The target is a GHKL domain-containing protein from Flavonifractor plautii, possibly just one domain of it.

Target sequence: MFAFQFAKIIVPYQYPNELIDGGEFLNQLLYEECTELESEGFLVKQIPMFNSGYFCRLHIGDIRRSFDNIFSNLRKYADPKIPIVITEKEQQNQICVMIENYKSKQPLKTASHKIGLMTIQTLVEQNGGSVNIEHDITKFSIEILLPVMQVPDCNSDI

Starting nanobody, numbered sequentially along the chain: QVQLVESGGGSVQAGGSLRLSCAASGKTSSLLLMGWFRQAPGKEREGVAALNIRGGITYYADSVKGRFTVSLDNAKNTVYLQMNSLKPEDTALYYCAAAEYTSYNPFRPEIYDYWGQGTQVTVSA

A model of the two together, with the target as the first chain:
């Protein structure tokens, strides 16, 4: 019931492979994914992108599918009692999204997990980005890097 | 580190009002979320209201919606809880909490990094 009342940001449905404000897009995408995840009992902590004007040329469907896969994995493998930490920032002409979780006490190890990570990597790389994965026996971390388009100074009104 | 100090608690009759304050000091520039929790004797601590510092978005538990208002004074790093139309069931120890992260479900105590010692609110019938 309360989820409808907190959806203030509307990301317009966009054409594939278009120039968009990447921080605003990712903030809205993560809002949608995280509110659903929390309704299922998971905990999320976040540092969102605060500034605007970081424009990216992205195929929206690819990026949404990538994050759907990331969040599907969180549902399957994350310990729901320990907060999932999501950090968004811009640095060195890239938007960086880091998602960290602790693994469940009874983790599922499947070939489908490896295939899902390959799919995420493929979709992100098709958009000029990259994926860094780090994990050990207790933690999993995935970092998505998306390139920011360079814009002339005279276009500084964002 | 951040220190939180609550004030403004006290005793009132049902239907009355109180305004709680939570002053934050220390390295407050990293804070993104502040919230109010309460705990009655023998009950679990529950979320009451919260405020996203950057965006000004507020959150309220159903039991207080329409009666309580959370607000922020940026210049003083102070969060307020205006409590109107108080009921005996609002009697509790009220805690201020703060976090260096945001959350879409800010009533989970586990997301908060800093806690005050609490201020008592007592509402008589």
């Amino acid at each position: 019931m309360f989820a409808f009342q907190f959806a203030k940001i509307i990301v317009p449905y966009q054409y594939p492979n278009e120039l968009i404000d990447g921080g605003e897009f990712l903030n809205q995408l993560l809002y949608e994914e995280c509110t659903e995840l929390e309704s299922e009992g998971f905990l999320v902590k976040q540092i969102p992108m605060f500034n605007s004007g970081y424009f990216c040329r992205l195929h929206i469907g690819d990026i949404r599918r990538s994050f759907d896969n990331i969040f599907s994995n969180l549902r399957k493998y994350a310990d729901p009692k320990i907060p999932i930490v999501i950090t968004e920032k811009e640095q060195q002409n890239q938007i960086c999204v880091m998602i960290e979780n602790y693994k469940s006490k009874q983790p599922l190890k499947t070939a489908s997990h490896k295939i899902g990570l390959m799919t995420i990597q493929t979709l992100v790389e098709q958009n000029g980005g990259s994926v860094n994965i780090e994990h050990d026996i207790t933690k999993f971390s995935i970092e998505i890097l998306l390139p920011v388009m360079q814009v002339p100074d005279c276009n500084s009104d964002i | 580190q951040v220190q939180l100090v609550e004030s403004g608690g006290g005793s009132v009759q049902a239907g009355g009002s109180l305004r709680l304050s939570c002053a934050a000091s220390g390295k407050t520039s990293s804070l993104l979320l502040m919230g109010w929790f309460r705990q009655a004797p023998g009950k679990e601590r529950e979320g009451v209201a919260a405020l996203n510092i950057r965006g000004g978005i507020t959150y309220y538990a159903d039991s207080v919606k329409g009666r309580f208002t959370v607000s922020l004074d940026n210049a003083k790093n102070t969060v307020y809880l205006q409590m109107n139309s108080l009921k005996p069931e609002d009697t509790a120890l009220y805690y201020c909490a703060a976090a260096e992260y945001t959350s879409y479900n800010p009533f989970r105590p586990e997301i908060y990094d800093y806690w005050g010692q609490g201020t008592q609110v007592t509402v008589s019938a």

Every structure and binding outcome here is a computed prediction, and none is measured in an experiment.

Trial 1 is E100H, in the nanobody's CDR3. With it in place, the target is predicted to be engaged far worse than by the starting design, which remains the incumbent. The binder's Glu100 only grazes the target's Ile47, yet the histidine variant has no reliable pose. So faint a contact does not explain the loss.

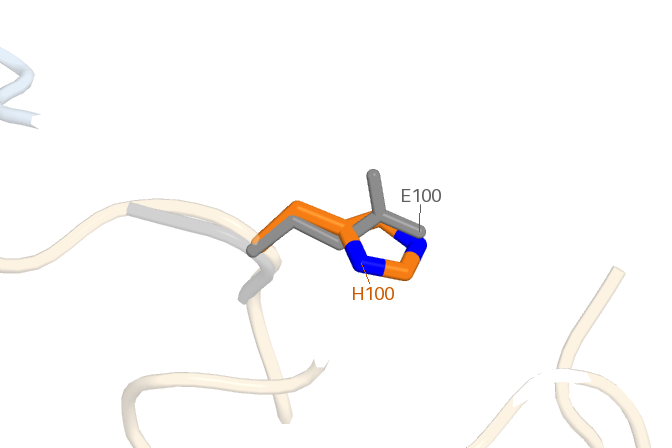
The E100H swap, with the old side chain gray and the new one orange; target residues would be blue, but none is near enough to draw. Throughout, dashed lines are the polar contacts of just the one model drawn; the description keeps to bonds found in a majority of the models.

Trial 2 is E110D, also in CDR3. It appears in the model to impair binding, and is dropped. The binder's Glu110 lies against the target's Leu43, on a strand, whereas the aspartate variant cannot be placed with confidence. The charge is unchanged, so side-chain length may be what matters.

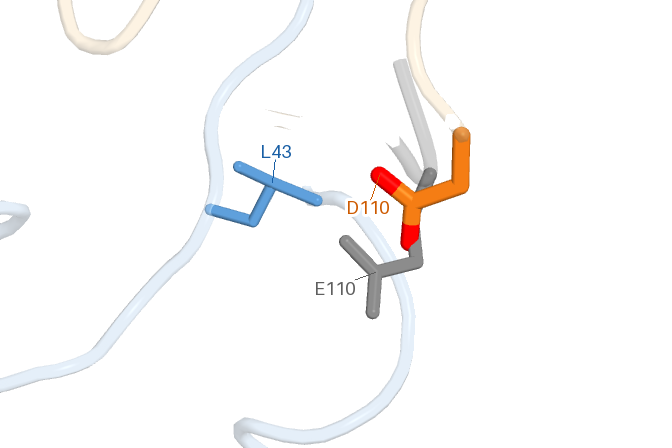
E110D beside the target's Leu43.

Trial 3 is T102H, in CDR3. The predicted outcome for target engagement is a large loss. The binder's Thr102 hydrogen-bonds to the main chain of the target's Gln46, including a backbone-to-backbone bond of the kind that pairs strands. Histidine gives no dependable pose, perhaps because its ring cannot fit where two backbones come so close.

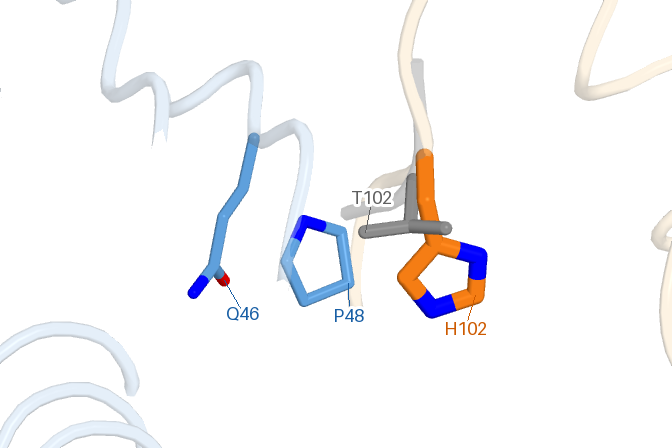
T102H with the target's Gln46 and Pro48.

Trial 4 is Y104F, in CDR3. Predicted binding decreases. The binder's Tyr104 rests on Tyr31, Cys34 and Thr35 of a target helix, and both touches and hydrogen-bonds to the target's Gln46. Phenylalanine keeps the ring but leaves the pose uncertain, which suggests that the hydroxyl helps seat it in this partly polar spot.

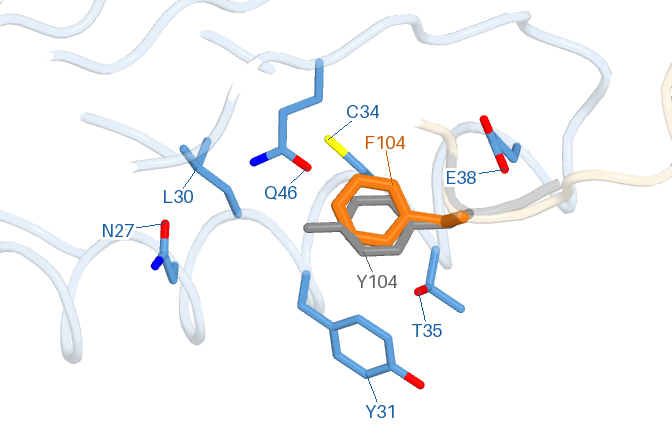
Y104F among the target's Tyr31, Cys34, Thr35 and Gln46.

Trial 5 is Y101L, in CDR3. It makes modelled binding much weaker. The binder's Tyr101 covers the target's Lys45, Gln46 and Ile47 and extends to Val85 on another strand. With leucine, no trustworthy pose emerges. Hydrophobicity alone seems insufficient where a broad, flat ring can span both strands.

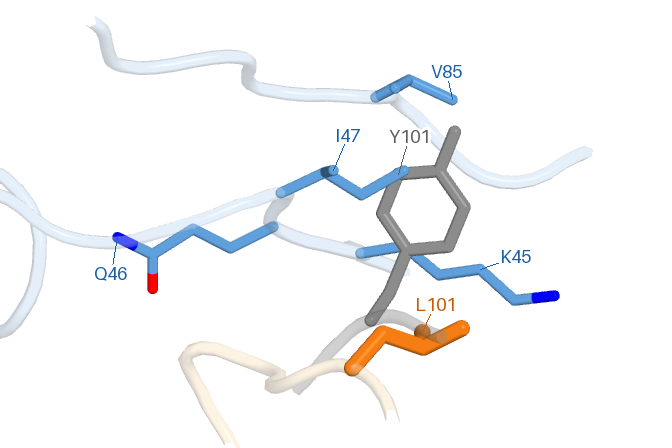
Y101L with the target's Lys45, Gln46, Ile47 and Val85.

Trial 6 is R108P, in CDR3. With this swap, predicted engagement is far better than the incumbent's, and the variant takes its place. Arginine and proline both sit against the target's Leu43, so that contact alone does not account for the gain. Proline may stiffen the loop in a useful shape, while offering leucine a compact nonpolar partner instead of a long charged one.

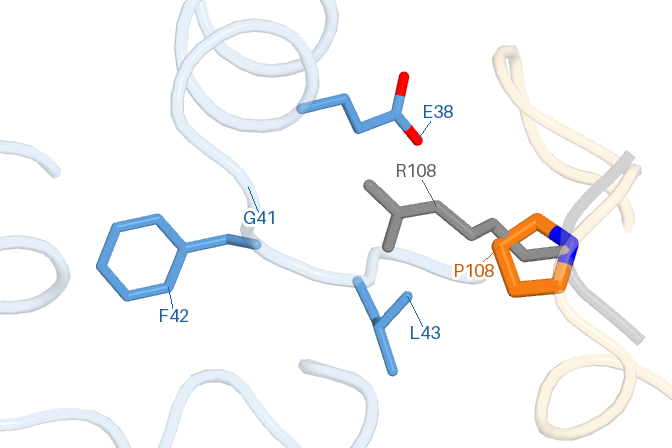
R108P near the target's Glu38, Gly41, Phe42 and Leu43.

Trial 7 is L32N, in CDR1. It appears to impair predicted binding severely. In the incumbent, the binder's Leu32 nestles against the target's Ile47 and Phe50, while asparagine holds no lasting contact. A polar amide is probably a poor match for this greasy patch. New contacts, from the binder's Arg54 to the target's Pro48 and the binder's Tyr104 to the target's Leu30, do not compensate.

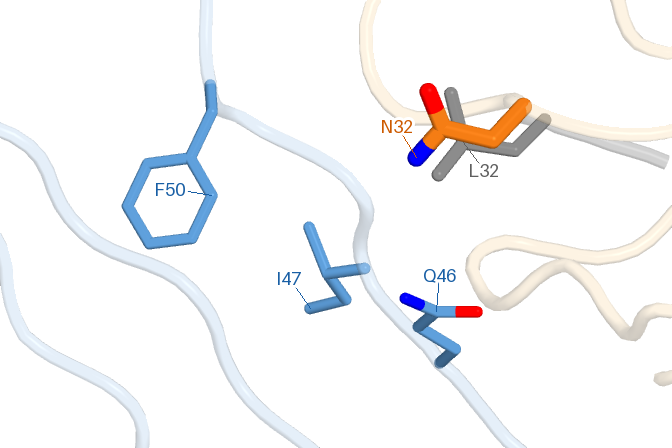
L32N facing the target's Gln46, Ile47 and Phe50.

Trial 8 is S103G, in CDR3. The computed outcome is a large loss of engagement. The binder's Ser103 hydrogen-bonds to the target's Glu38 and to the backbone of its Val44, bridging helix and strand. Glycine merely brushes Val44, and the binder's Asn105 also loses touch with Glu38. The missing hydroxyl is the likely cause, perhaps along with a looser loop.

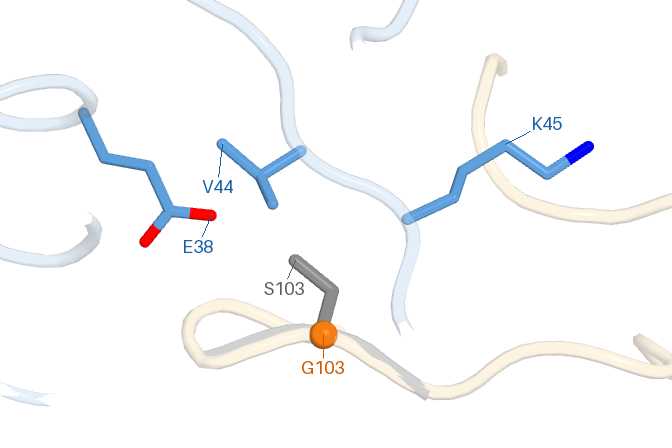
S103G with the target's Glu38, Val44 and Lys45.

Trial 9 is I111F, in CDR3. Predicted binding falls sharply. The binder's Ile111 leans on the target's Lys45, whose hydrocarbon stem suits an aliphatic neighbor. The phenylalanine variant finds no convincing pose, possibly because the ring crowds the lysine or the loop itself.

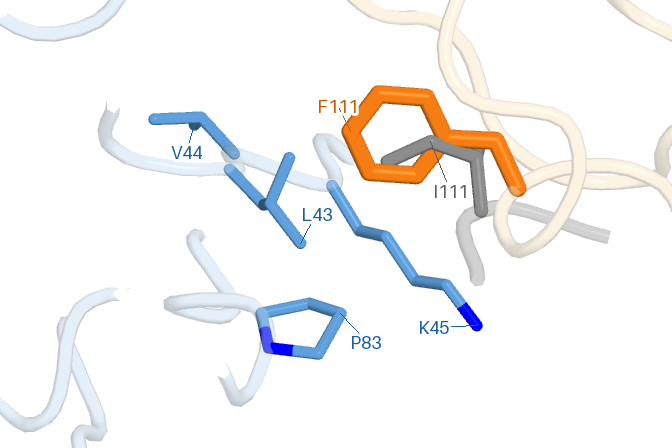
I111F near the target's Leu43, Val44, Lys45 and Pro83.

Trial 10 is Y101Q, in CDR3. It makes computed binding much weaker. Like the binder's Tyr101, glutamine touches the target's Lys45, Gln46 and Ile47, and it even adds a hydrogen bond to Lys45, but it no longer reaches Val85. As with leucine, the ring's breadth seems to be missed, and a new polar bond does not replace it.

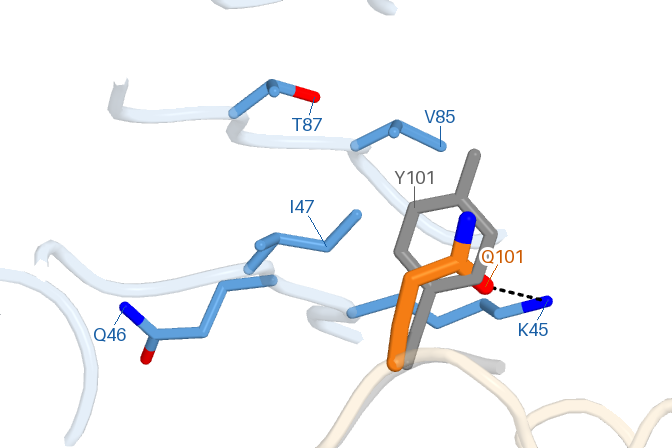
Y101Q with the target's Lys45, Gln46, Ile47, Val85 and Thr87.

Trial 11 is P108W, in CDR3. With tryptophan in place, the model has the target engaged far worse than by the incumbent. The binder's Pro108 sits on the target's Leu43, but the new variant has no reliable placement. Since arginine also trails proline, compactness or backbone restraint probably counts for more here than a large side chain.

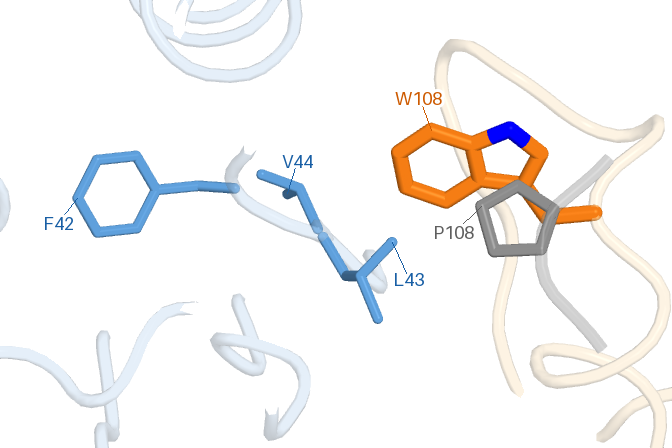
P108W beside the target's Phe42, Leu43 and Val44.

Trial 12 is L32I, in CDR1. This swap appears to impair modelled binding greatly. Isoleucine keeps the contact that the binder's Leu32 makes with the target's Ile47 but gives up Phe50, and the binder's Asn105 parts from the target's Glu38. The two isomers branch at different points, so shape seems to matter as well as hydrophobicity. Both swaps tried here lose Phe50.

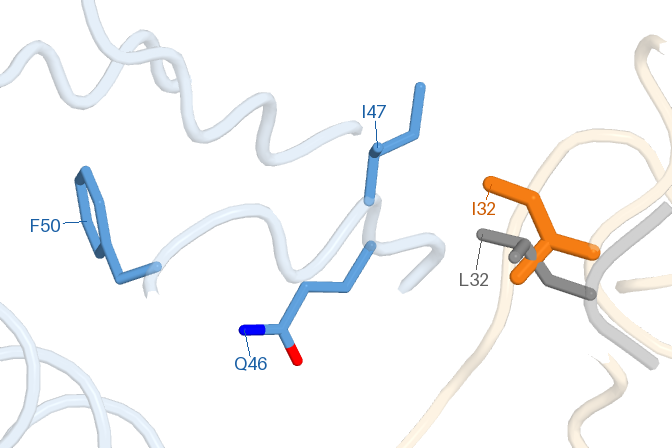
L32I facing the target's Gln46, Ile47 and Phe50.

Trial 13 is N105E, in CDR3. The predicted result for engagement is a heavy loss. The binder's neutral Asn105 lies against the target's Glu38, and glutamate leaves the pose unresolved. Repulsion between two neighboring carboxylates is a plausible reason.

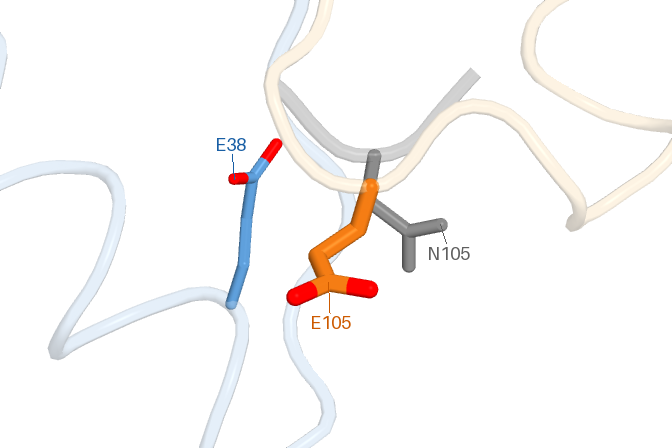
N105E next to the target's Glu38.

Trial 14 is E110D again, now in the incumbent carrying Pro108. Predicted binding decreases. This time a pose is available: the binder's Glu110 touches the target's Leu43 and Pro83, while aspartate retains only Leu43. That supports the idea that glutamate's extra methylene supplies useful reach.

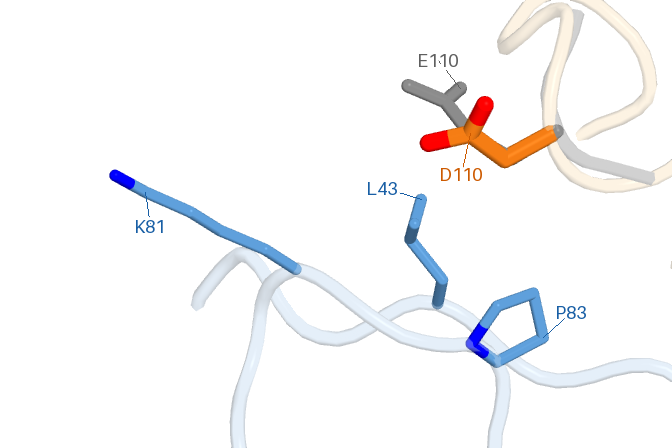
E110D with the target's Leu43, Lys81 and Pro83.

Trial 15 is Y101E, in CDR3. It makes predicted binding far weaker. The binder's Tyr101 spans the target's Lys45 through Ile47 and Val85, whereas the glutamate variant has no credible pose. Although glutamate could in principle pair with the lysine, this largely nonpolar surface seems to prefer the ring to any of the smaller replacements.

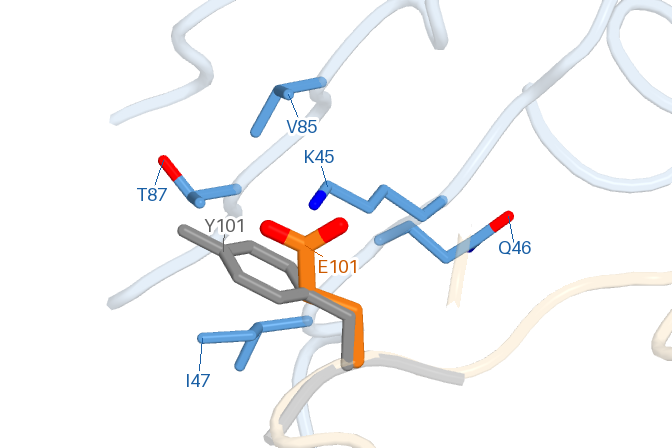
Y101E laid onto the earlier design's pose, with the target's Lys45, Gln46, Ile47, Val85 and Thr87.

Trial 16 is S103D, in CDR3. With aspartate in place, computed engagement is far worse than the incumbent's. The nanobody adopts a different pose, in which its Asp103 hydrogen-bonds to the target's Thr119 rather than to Glu38 and Val44 as serine does. Aspartate normally cannot donate a hydrogen bond as a hydroxyl can, and it would probably repel Glu38 at the original site.

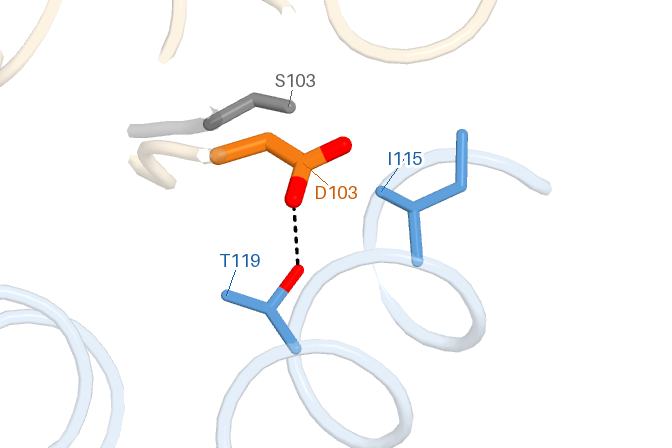
S103D with the target's Ile115 and Thr119, the old binder laid onto the new pose.

Trial 17 is A99D, in CDR3. It appears to improve predicted binding greatly, and the variant becomes the incumbent. The binder's Ala99 has no persistent target contact, but aspartate lies against the target's Lys45 and forms a salt bridge with it. The binder's Ser103 now touches that lysine too, and the backbone of its Ile111 hydrogen-bonds to it, although its Tyr104 slips off the target's Cys34. The charge pair probably holds Lys45 where the rest of the loop can close around it.

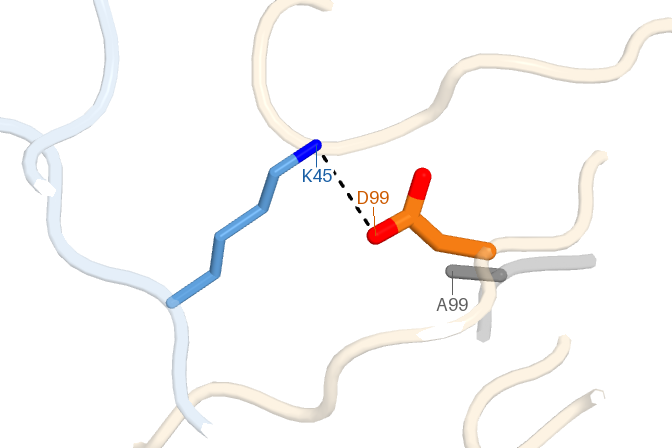
A99D beside the target's Lys45.

Trial 18 is S103Y, in CDR3. The modelled outcome is a large loss of engagement. The binder's Ser103 bonds to the target's Glu38 and Val44 while touching Lys45, and the tyrosine variant cannot be docked with confidence. Tyrosine has a hydroxyl, but at the far end of a bulky ring. Taken with glycine and aspartate, this points to a need for a small, neutral hydrogen-bond donor.

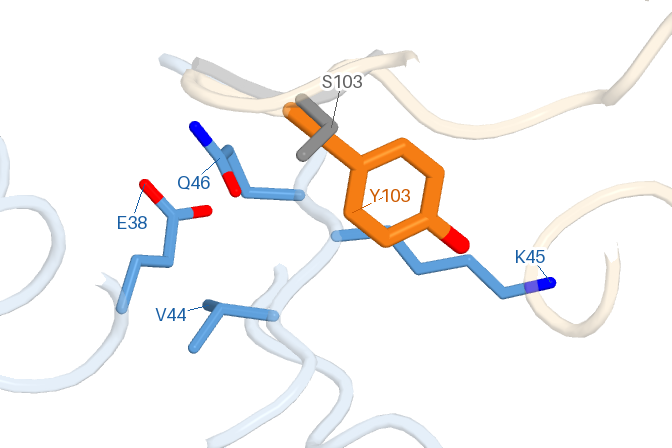
S103Y laid onto the earlier design's pose, with the target's Glu38, Val44, Lys45 and Gln46.

The best design overall carries R108P and A99D. It has a confidently modelled interface and is predicted to bind far better than the starting nanobody.

Final sequence: QVQLVESGGGSVQAGGSLRLSCAASGKTSSLLLMGWFRQAPGKEREGVAALNIRGGITYYADSVKGRFTVSLDNAKNTVYLQMNSLKPEDTALYYCAADEYTSYNPFPPEIYDYWGQGTQVTVSA

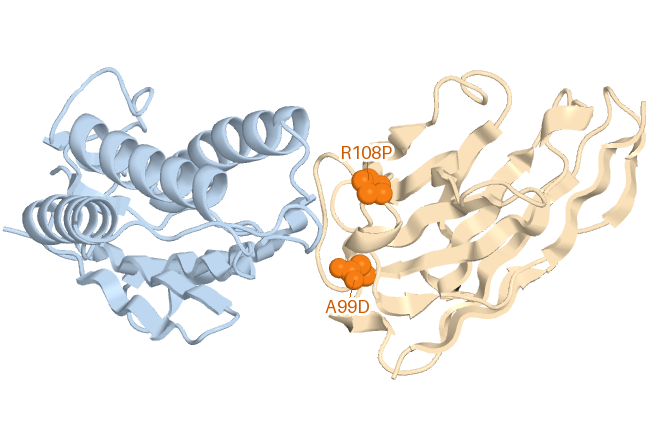
The whole final complex, with the target pale blue, the binder pale orange and the changed side chains, Asp99 and Pro108, as orange spheres.

The predictions favor a binder whose CDR3 follows the target's strand from Leu43 to Ile47 and surrounds Lys45. On the binder, Asp99 and Asp113 form salt bridges with that lysine, and Ile111 adds packing and a backbone hydrogen bond. The binder also does best with a broad tyrosine ring at 101 reaching the target's Val85, a small threonine at 102 pairing backbones with Gln46, a serine at 103 linking Glu38 to Val44, and a tyrosine at 104 against the helix. The target's Leu43 is best met by the binder's rigid Pro108 and full-length Glu110. The target's Phe50 is met by the binder's Arg54 in CDR2 and by its Leu32, which also covers Ile47.

In the binder, the predictions argue against acids at 103 or 105, which face the target's Glu38, and against bulky rings at 102, 103, 108 or 111. They also disfavor losing the ring at 101 or the hydroxyls at 103 and 104, shortening Glu110, replacing Leu32 with a polar or differently branched residue, and putting histidine at 100.